Student: This site is mostly helical surface, with alanines and bulky hydrophobic side chains lying beside glutamates and glutamines. How can a binder cover the greasy parts while still giving the polar groups partners?

Tutor: That is the problem posed by our target, a transcriptional regulator with an XRE-family HTH domain from Amycolatopsis. The binder is a nanobody. Every structure and outcome here is a prediction, with no measured affinity behind it.

Student: Here are the sequences, numbered sequentially along each chain, without an antibody numbering scheme.

Target: MHEATPELGAALRAARKNAHWGVRELARRVGVHPAVISSWELGHRTPKPLDVAGILGALGVVGEQRQWILRMALTADLDRSLPGG

Starting nanobody: QVKLEESGGGLVQAGGSLRLSCAASERISSTAAVAWFRQAPGAEREFVAVIGWSSGSTYYADSVKGRFTISRDNAKVTVYLQMNNLKREDTAVYFCAVLEGNIPISDPRRYKYWGQGTQVTVSS

The predicted pose of the binder on its target:
Amino acid sequence: MHEATPELGAALRAARKNAHWGVRELARRVGVHPAVISSWELGHRTPKPLDVAGILGALGVVGEQRQWILRMALTADLDRSLPGG
Amino acid sequence: QVKLEESGGGLVQAGGSLRLSCAASERISSTAAVAWFRQAPGAEREFVAVIGWSSGSTYYADSVKGRFTISRDNAKVTVYLQMNNLKREDTAVYFCAVLEGNIPISDPRRYKYWGQGTQVTVSS
């Protein structure tokens, strides 16, 4: 299990809820199916850093919160890419 | 219900180093973040650094980047702050805190569990 993926998912869900967006609206804005948003938020799939940047842009997340979430995204992407886990 | 105990503070000359420890009494949630804050006399608590409990992802306040390193040992349920090249402005009481969830990282009002703090004093 990639340990950074659940952390990233929790952060994305919190960011979406803080912005008062529904899953379907976010999915439409970023161009994916709502199931993909849900899968990312629950830690079942790891989004690419570009997907995360798009979500944060849509939600208006800036500054240190944006940088923190992007740090988690890069860690999760590296963990997913490494052989043997 | 989580109790946090900081240690490692003290008096150090400018340019010196200290290592702070924060031991937790209970397991920390896999999606939680643990941070260090500091408070100088007459000031509000200031964010220093944060680490994601499971992944080890880190983020630092600009004032400490390159000088401080946050780390954790999951088995000992302990978080560390290595402080190098200390300056007079680093003088403060240092607190560790646990955020249920992992955002926002710099608002002390969102952190649920806090230690008692450990004093760091940097002399000229």

How do they meet?

Tutor: The binder's CDR1 lies by the target's Pro6 and Ala10. CDR2 reaches from the target's Glu7 to Trp68, and CDR3 from Ala14 to Glu64. Each round alters the current lead, initially this starting design, and is compared with it.

Student: What does Ser57Arg, in CDR2, do in the first round?

Tutor: It scores far below the current lead. The binder's serine rests against the target's Trp68 and Met72 and hydrogen-bonds to Thr75. With arginine, no reliable binding arrangement emerges. A long, charged side chain probably cannot fit where the small hydroxyl sits.

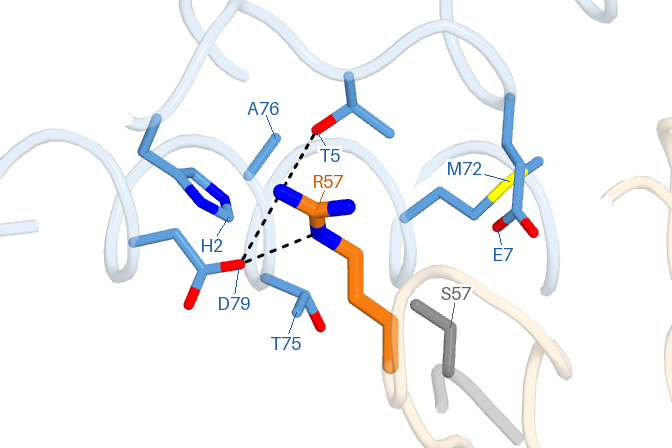
Ser57Arg near the target's Met72 and Thr75, with the old side chain gray, the new one orange and target residues blue. The close-ups each come from a single predicted structure, whose polar contacts are dashed; a bond that most other predictions lack is treated as absent in the text.

Student: How about Ser30Arg, in CDR1?

Tutor: That scores below the current lead. Serine only grazes the target's Glu7, and arginine settles against Pro6 without forming a salt bridge. The contacts leave the drop unexplained.

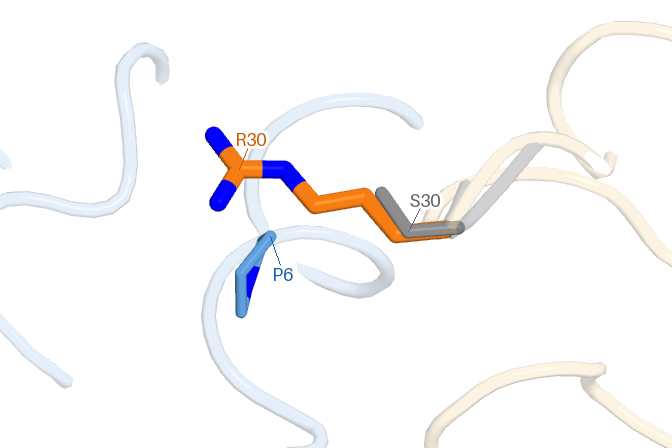
Ser30Arg beside the target's Pro6.

Student: And the opposite charge, Ser30Asp?

Tutor: It scores far below the current lead. Aspartate lands near the target's Glu3, where like charges probably repel. The binder's Asn102 also loses its hydrogen bond to Glu7's backbone and its contact with Met72, though Ile103 gains contact with Gln65. Neither charge improves on serine, which stays.

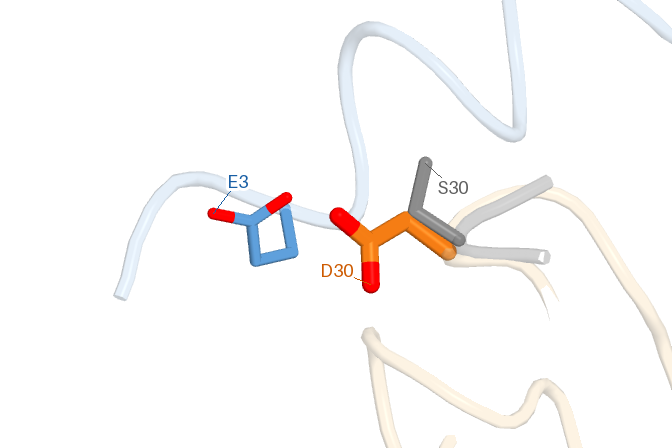
Ser30Asp with the target's Glu3.

Student: What about Gly52Asn, Ser54Gly and Ser57Ile together in CDR2?

Tutor: The trio scores far below the current lead, and its placement is uncertain. In the lead, the binder's Gly52 skims the target's Glu7 and Trp68, while Ser54 touches Glu3 and Glu7 and bonds to the latter through its backbone. Crowding at 57 would fit the arginine result, but any of the three could be responsible.

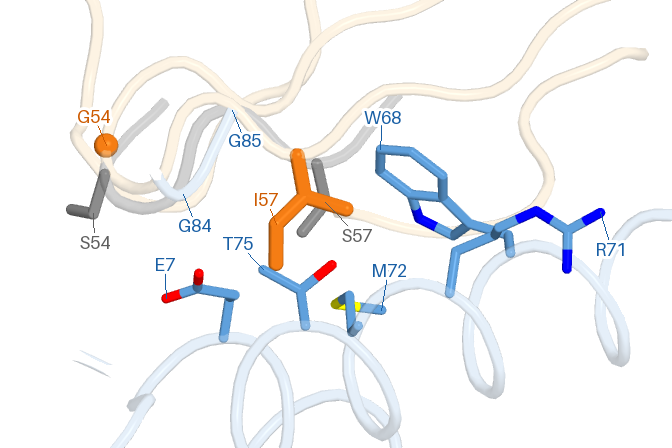
Ser57Ile and Ser54Gly with target residues including Glu7, Trp68 and Met72.

Student: How do Gly101Phe, Pro104Asn and Arg110Ala fare in CDR3?

Tutor: This combination scores above the current lead and replaces it. The binder's Pro104 only brushes the target's Gln65, whereas asparagine, with an amide to offer, hydrogen-bonds to it. Phe101 just reaches Ala14, where glycine has no stable contact, and position 110 has none before or after.

Nearby, the binder's Ile103 gains contact with Ala11 and Val61, and Thr31 with Glu7. Trp53 and Asn102 lose hydrogen bonds to Glu7, and Asn102 leaves Ala11. The new bond and a reseated loop may explain the gain, but no single substitution can be credited. All three carry forward.

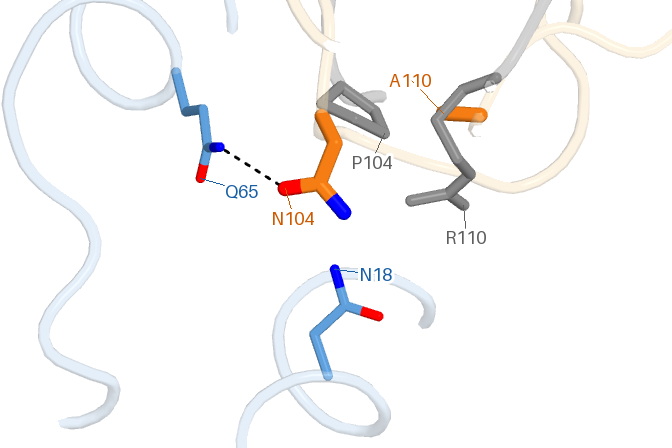
Pro104Asn and Arg110Ala with the target's Asn18 and Gln65.

Student: What follows from Asn102Ser, Ile103Gly and Asn104Gly in that loop?

Tutor: They score far below the current lead. The binder's Ile103 nestles among the target's Ala11, Ala15, Val61, Gln65 and Ile69, while glycine only skims Asn18 and Gln65. Position 104 loses its bond to Gln65, although Ile105 gains one through its backbone. Ser102 gives up asparagine's faint contacts with Ala14 and Asn18. Lost hydrophobic packing is a plausible cause, entangled with the other changes.

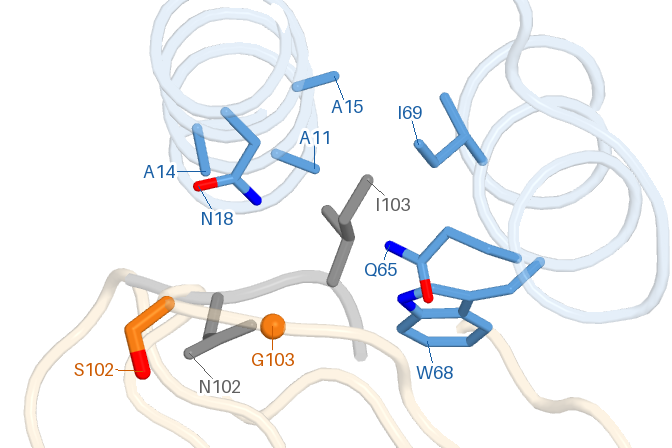
Ile103Gly and Asn102Ser with target residues including Ala11, Ala15 and Ile69.

Student: And Ile103Gly alone?

Tutor: By itself it also scores far below the current lead. The same packing disappears, along with the bond from the binder's Asn104 to the target's Gln65. New contacts elsewhere, including Phe101 against Glu7, do not compensate. This suggests that isoleucine anchors the loop on a largely nonpolar patch.

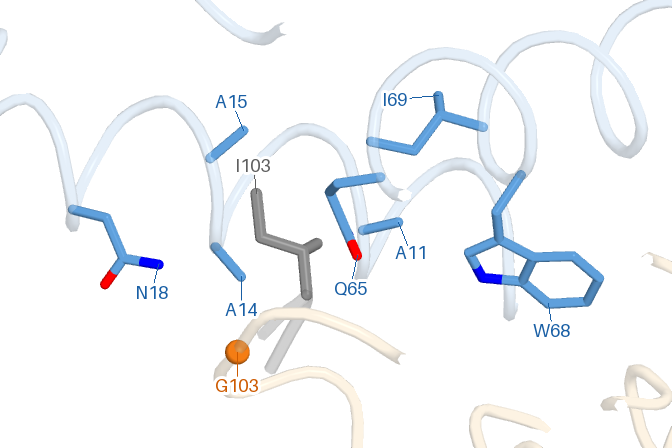
Ile103Gly facing the target's Ala11, Ala15, Gln65 and Ile69.

Student: What about Ser55Asp and Thr58Ile in CDR2, with Leu99Val in CDR3?

Tutor: That set scores far below the current lead, with no dependable model of the complex. The binder's Ser55 normally touches the target's Ala4 and hydrogen-bonds to Glu7 through both hydroxyl and backbone. Thr58 makes a backbone bond to Arg71, and Leu99 has no lasting contact. Aspartate would put a negative charge beside Glu7, making it a suspect, though it is not tested alone.

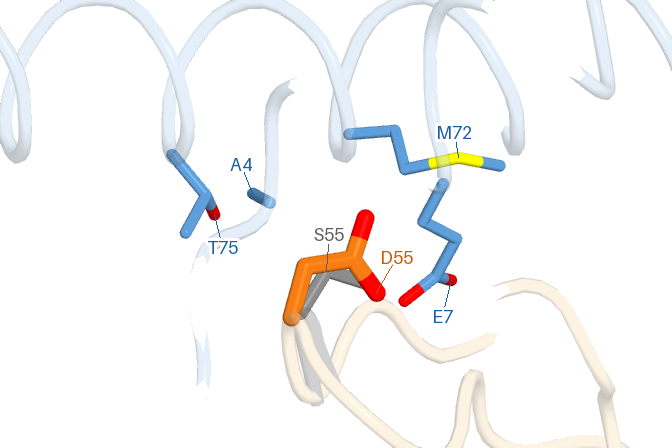
Ser55Asp, laid onto the earlier design's pose, with the target's Ala4, Glu7, Met72 and Thr75.

Student: Where does Ile103Leu land?

Tutor: Its score falls far below the current lead's. Leucine still meets the target's Ala11, Ala15, Gln65 and Ile69, but trades Val61 for Ala14, while the binder's Phe101 gains Ala10. Such small shifts hardly explain so large a drop. Taken with glycine, the result suggests that isoleucine's shape, branched close to the backbone, matters as well as its hydrophobicity.

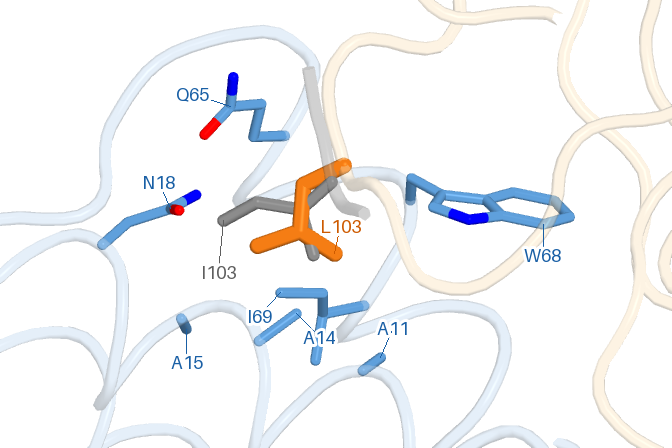
Ile103Leu among the target's Ala11, Ala14, Ala15, Gln65 and Ile69.

Student: What of Thr31Asn and Ala33Leu in CDR1, plus Ser106Tyr in CDR3?

Tutor: Together they score far below the current lead. The binder's Asn31 keeps threonine's contacts with the target's Pro6 and Ala10 but loses Glu7. Leu33 touches Glu7 as well as alanine's partner, Trp68. Tyr106 keeps serine's hydrogen bond to Glu64 and also leans on that residue. Despite some gains elsewhere, the binder's Val50 loses Trp68, Tyr59 loses Glu64, and Ile103 loses Val61. The added bulk may displace existing packing.

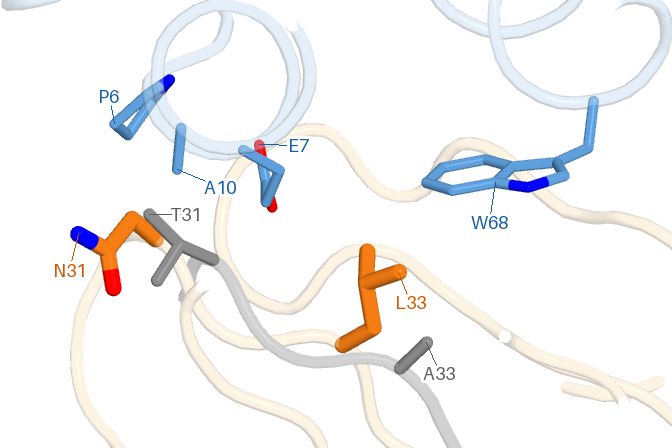
Thr31Asn and Ala33Leu with the target's Pro6, Glu7, Ala10 and Trp68.

Student: And Val50Leu in CDR2, with Asn102Trp and Asn104His in CDR3?

Tutor: This variant scores far below the current lead and has no trustworthy placement. All three side chains grow: at the binder's Val50, which sits against the target's Trp68, at Asn102, by Ala14 and Asn18, and at Asn104, which bonds to Gln65. Crowding is possible, but we cannot locate it.

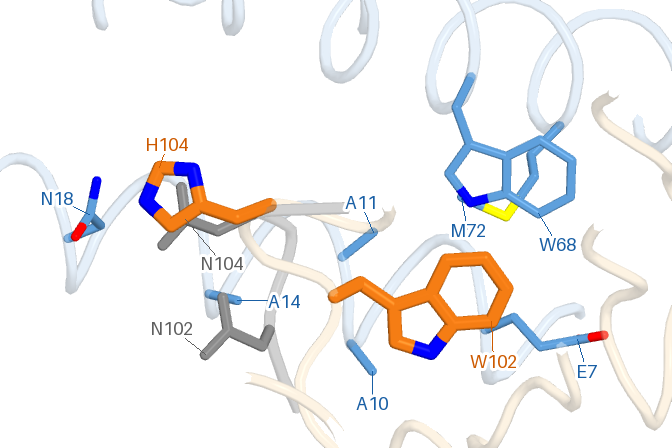
Asn102Trp and Asn104His with target residues including Ala14, Asn18 and Trp68.

Student: What does Trp53Asp do in CDR2?

Tutor: It scores far below the current lead. Both residues make only glancing contact with the target's Glu7, so the contacts offer little explanation. Tryptophan may support the loop's shape, or an acid may be unwelcome near that glutamate.

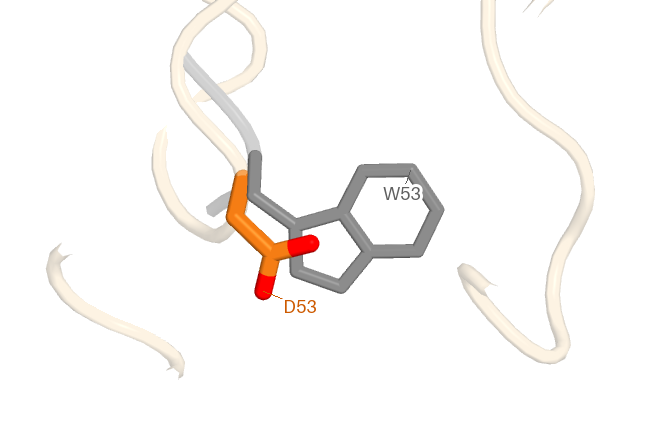
Trp53Asp, with no target residue close enough to be drawn.

Student: How does Ser55Asn compare?

Tutor: Far below the current lead is where it scores. Asparagine keeps the backbone bond to the target's Glu7 and lies against Glu7 and Thr75, but loses the side-chain bond and the Ala4 contact. The binder's Ile103 also loses Val61. Serine's short hydroxyl seems positioned to bond to the glutamate in a way the longer amide is not.

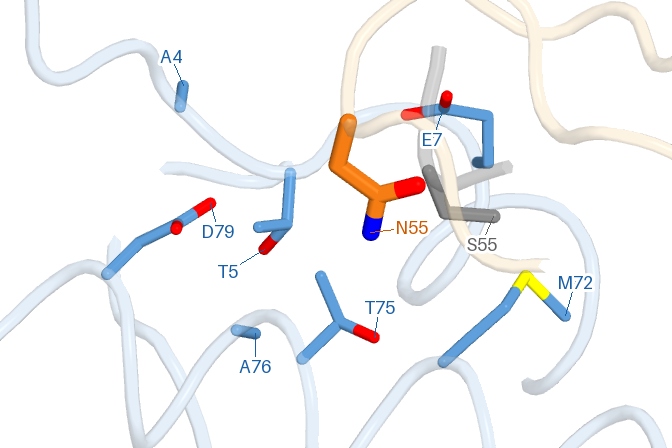
Ser55Asn with target residues including Ala4, Glu7 and Thr75.

Student: What happens with Asn102His, Asn104Ala and Ser106Arg in CDR3?

Tutor: They score far below the current lead. The binder's His102, unlike the lightly engaged asparagine, presses against the target's Glu7, Ala11, Trp68 and Met72, and hydrogen-bonds to Gln65 and Trp68. Ala104 bonds to Gln65 through its backbone, and Arg106 turns serine's hydrogen bond with Glu64 into a salt bridge. However, the binder's Ile103 loses Ala11, Val61 and Ile69 while gaining Ala14. Attractive new contacts may come at the anchor's expense.

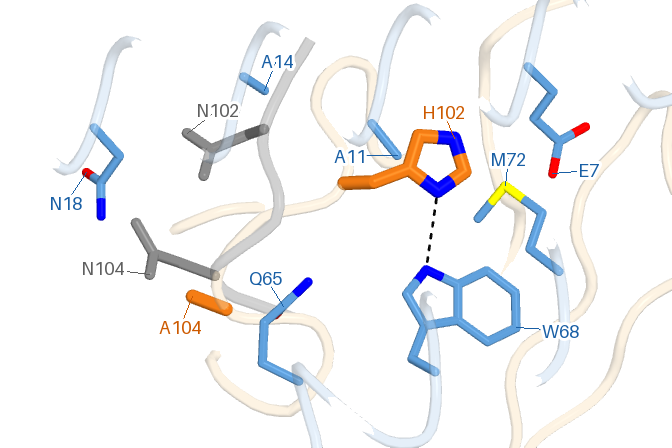
Asn102His and Asn104Ala with target residues including Ala11, Gln65 and Trp68.

Student: And Thr58Val, in CDR2?

Tutor: It scores above the current lead and takes over, so Val58 carries forward. Threonine makes a backbone hydrogen bond to the target's Arg71, while valine only brushes Arg71 and Trp68. The contacts do not account for the gain. Swapping a hydroxyl for a methyl preserves the branched shape and might help the loop settle.

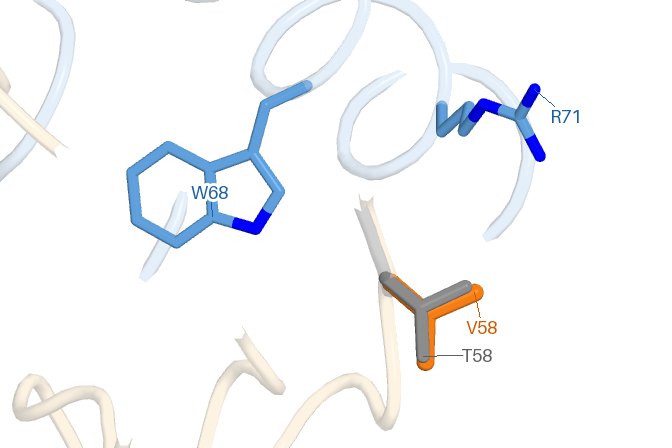
Thr58Val beside the target's Trp68 and Arg71.

Student: What about Ser106Gly, in CDR3?

Tutor: Glycine scores below the current lead. A backbone bond to the target's Glu64 replaces serine's side-chain bond. The binder's Ser57 also shifts, losing its Arg71 contact and bonds to the backbones of Trp68 and Met72 while regaining Thr75, and Ile105 picks up Gln65. The lost hydroxyl or glycine's flexibility could be the cost.

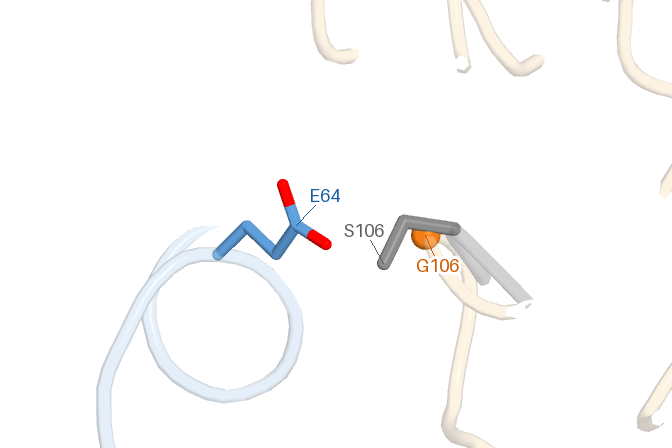
Ser106Gly with the target's Glu64.

Student: How do Gly52Leu, Ser55Ala and Val58Lys fare in CDR2?

Tutor: They score far below the current lead, and no convincing complex emerges. Leucine adds bulk by the target's Glu7 and Trp68, alanine removes the hydroxyl that bonds to Glu7, and lysine brings positive charge near Arg71. Each could hurt, and this round cannot separate them.

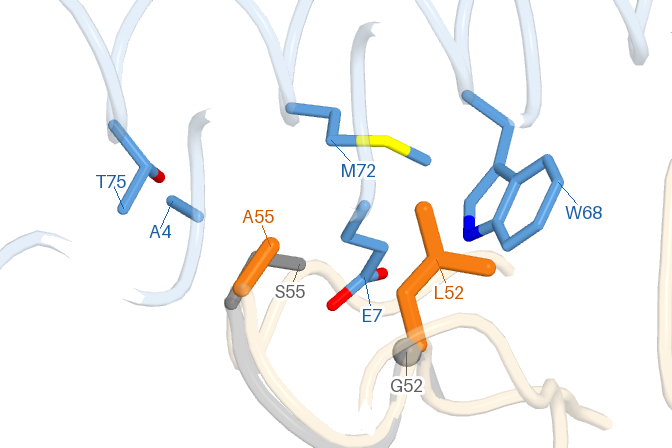
Ser55Ala and Gly52Leu, laid onto the earlier design's pose, with target residues including Glu7 and Trp68.

Student: Which design comes out best overall?

Tutor: The one carrying Thr58Val, Gly101Phe, Pro104Asn and Arg110Ala. It scores above the start, and its interface is predicted with confidence.

Final nanobody: QVKLEESGGGLVQAGGSLRLSCAASERISSTAAVAWFRQAPGAEREFVAVIGWSSGSVYYADSVKGRFTISRDNAKVTVYLQMNNLKREDTAVYFCAVLEFNINISDPRAYKYWGQGTQVTVSS

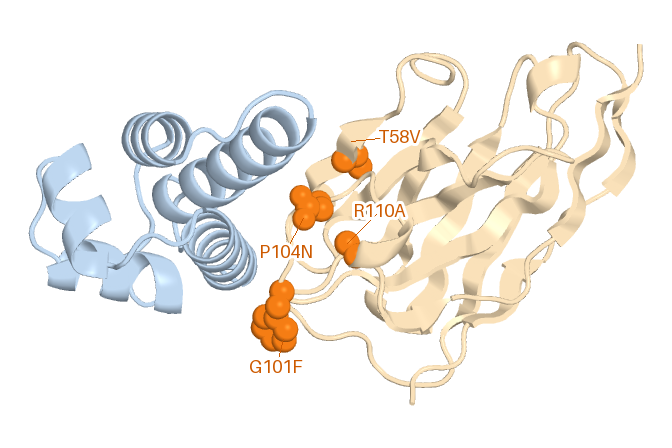
The final complex, with the target pale blue, the binder pale orange and side chains that differ from the start as orange spheres.

Student: So what does this target want from a binder?

Tutor: The predictions favor isoleucine at binder position 103, against the target's Ala11, Ala15, Val61 and Ile69, where even leucine is a poor replacement. Around it, they favor small hydroxyls: Ser55 for Glu7, Ser57 for the helix bearing Trp68 and Met72, and Ser106 for Glu64. Keep Trp53, and prefer valine to threonine at 58, though contacts explain neither preference.

The best model also uses the binder's Asn104 to bond to Gln65, Thr31 and Ser54 to meet the target's first helix, and Ala33, Val50, Tyr59 and Ile105 to cover Trp68. None of these is tested singly.

The predictions argue against acids near the target's Glu3 and Glu7, either charge at binder position 30, larger side chains at 55 and 57, and added contacts that unseat Ile103.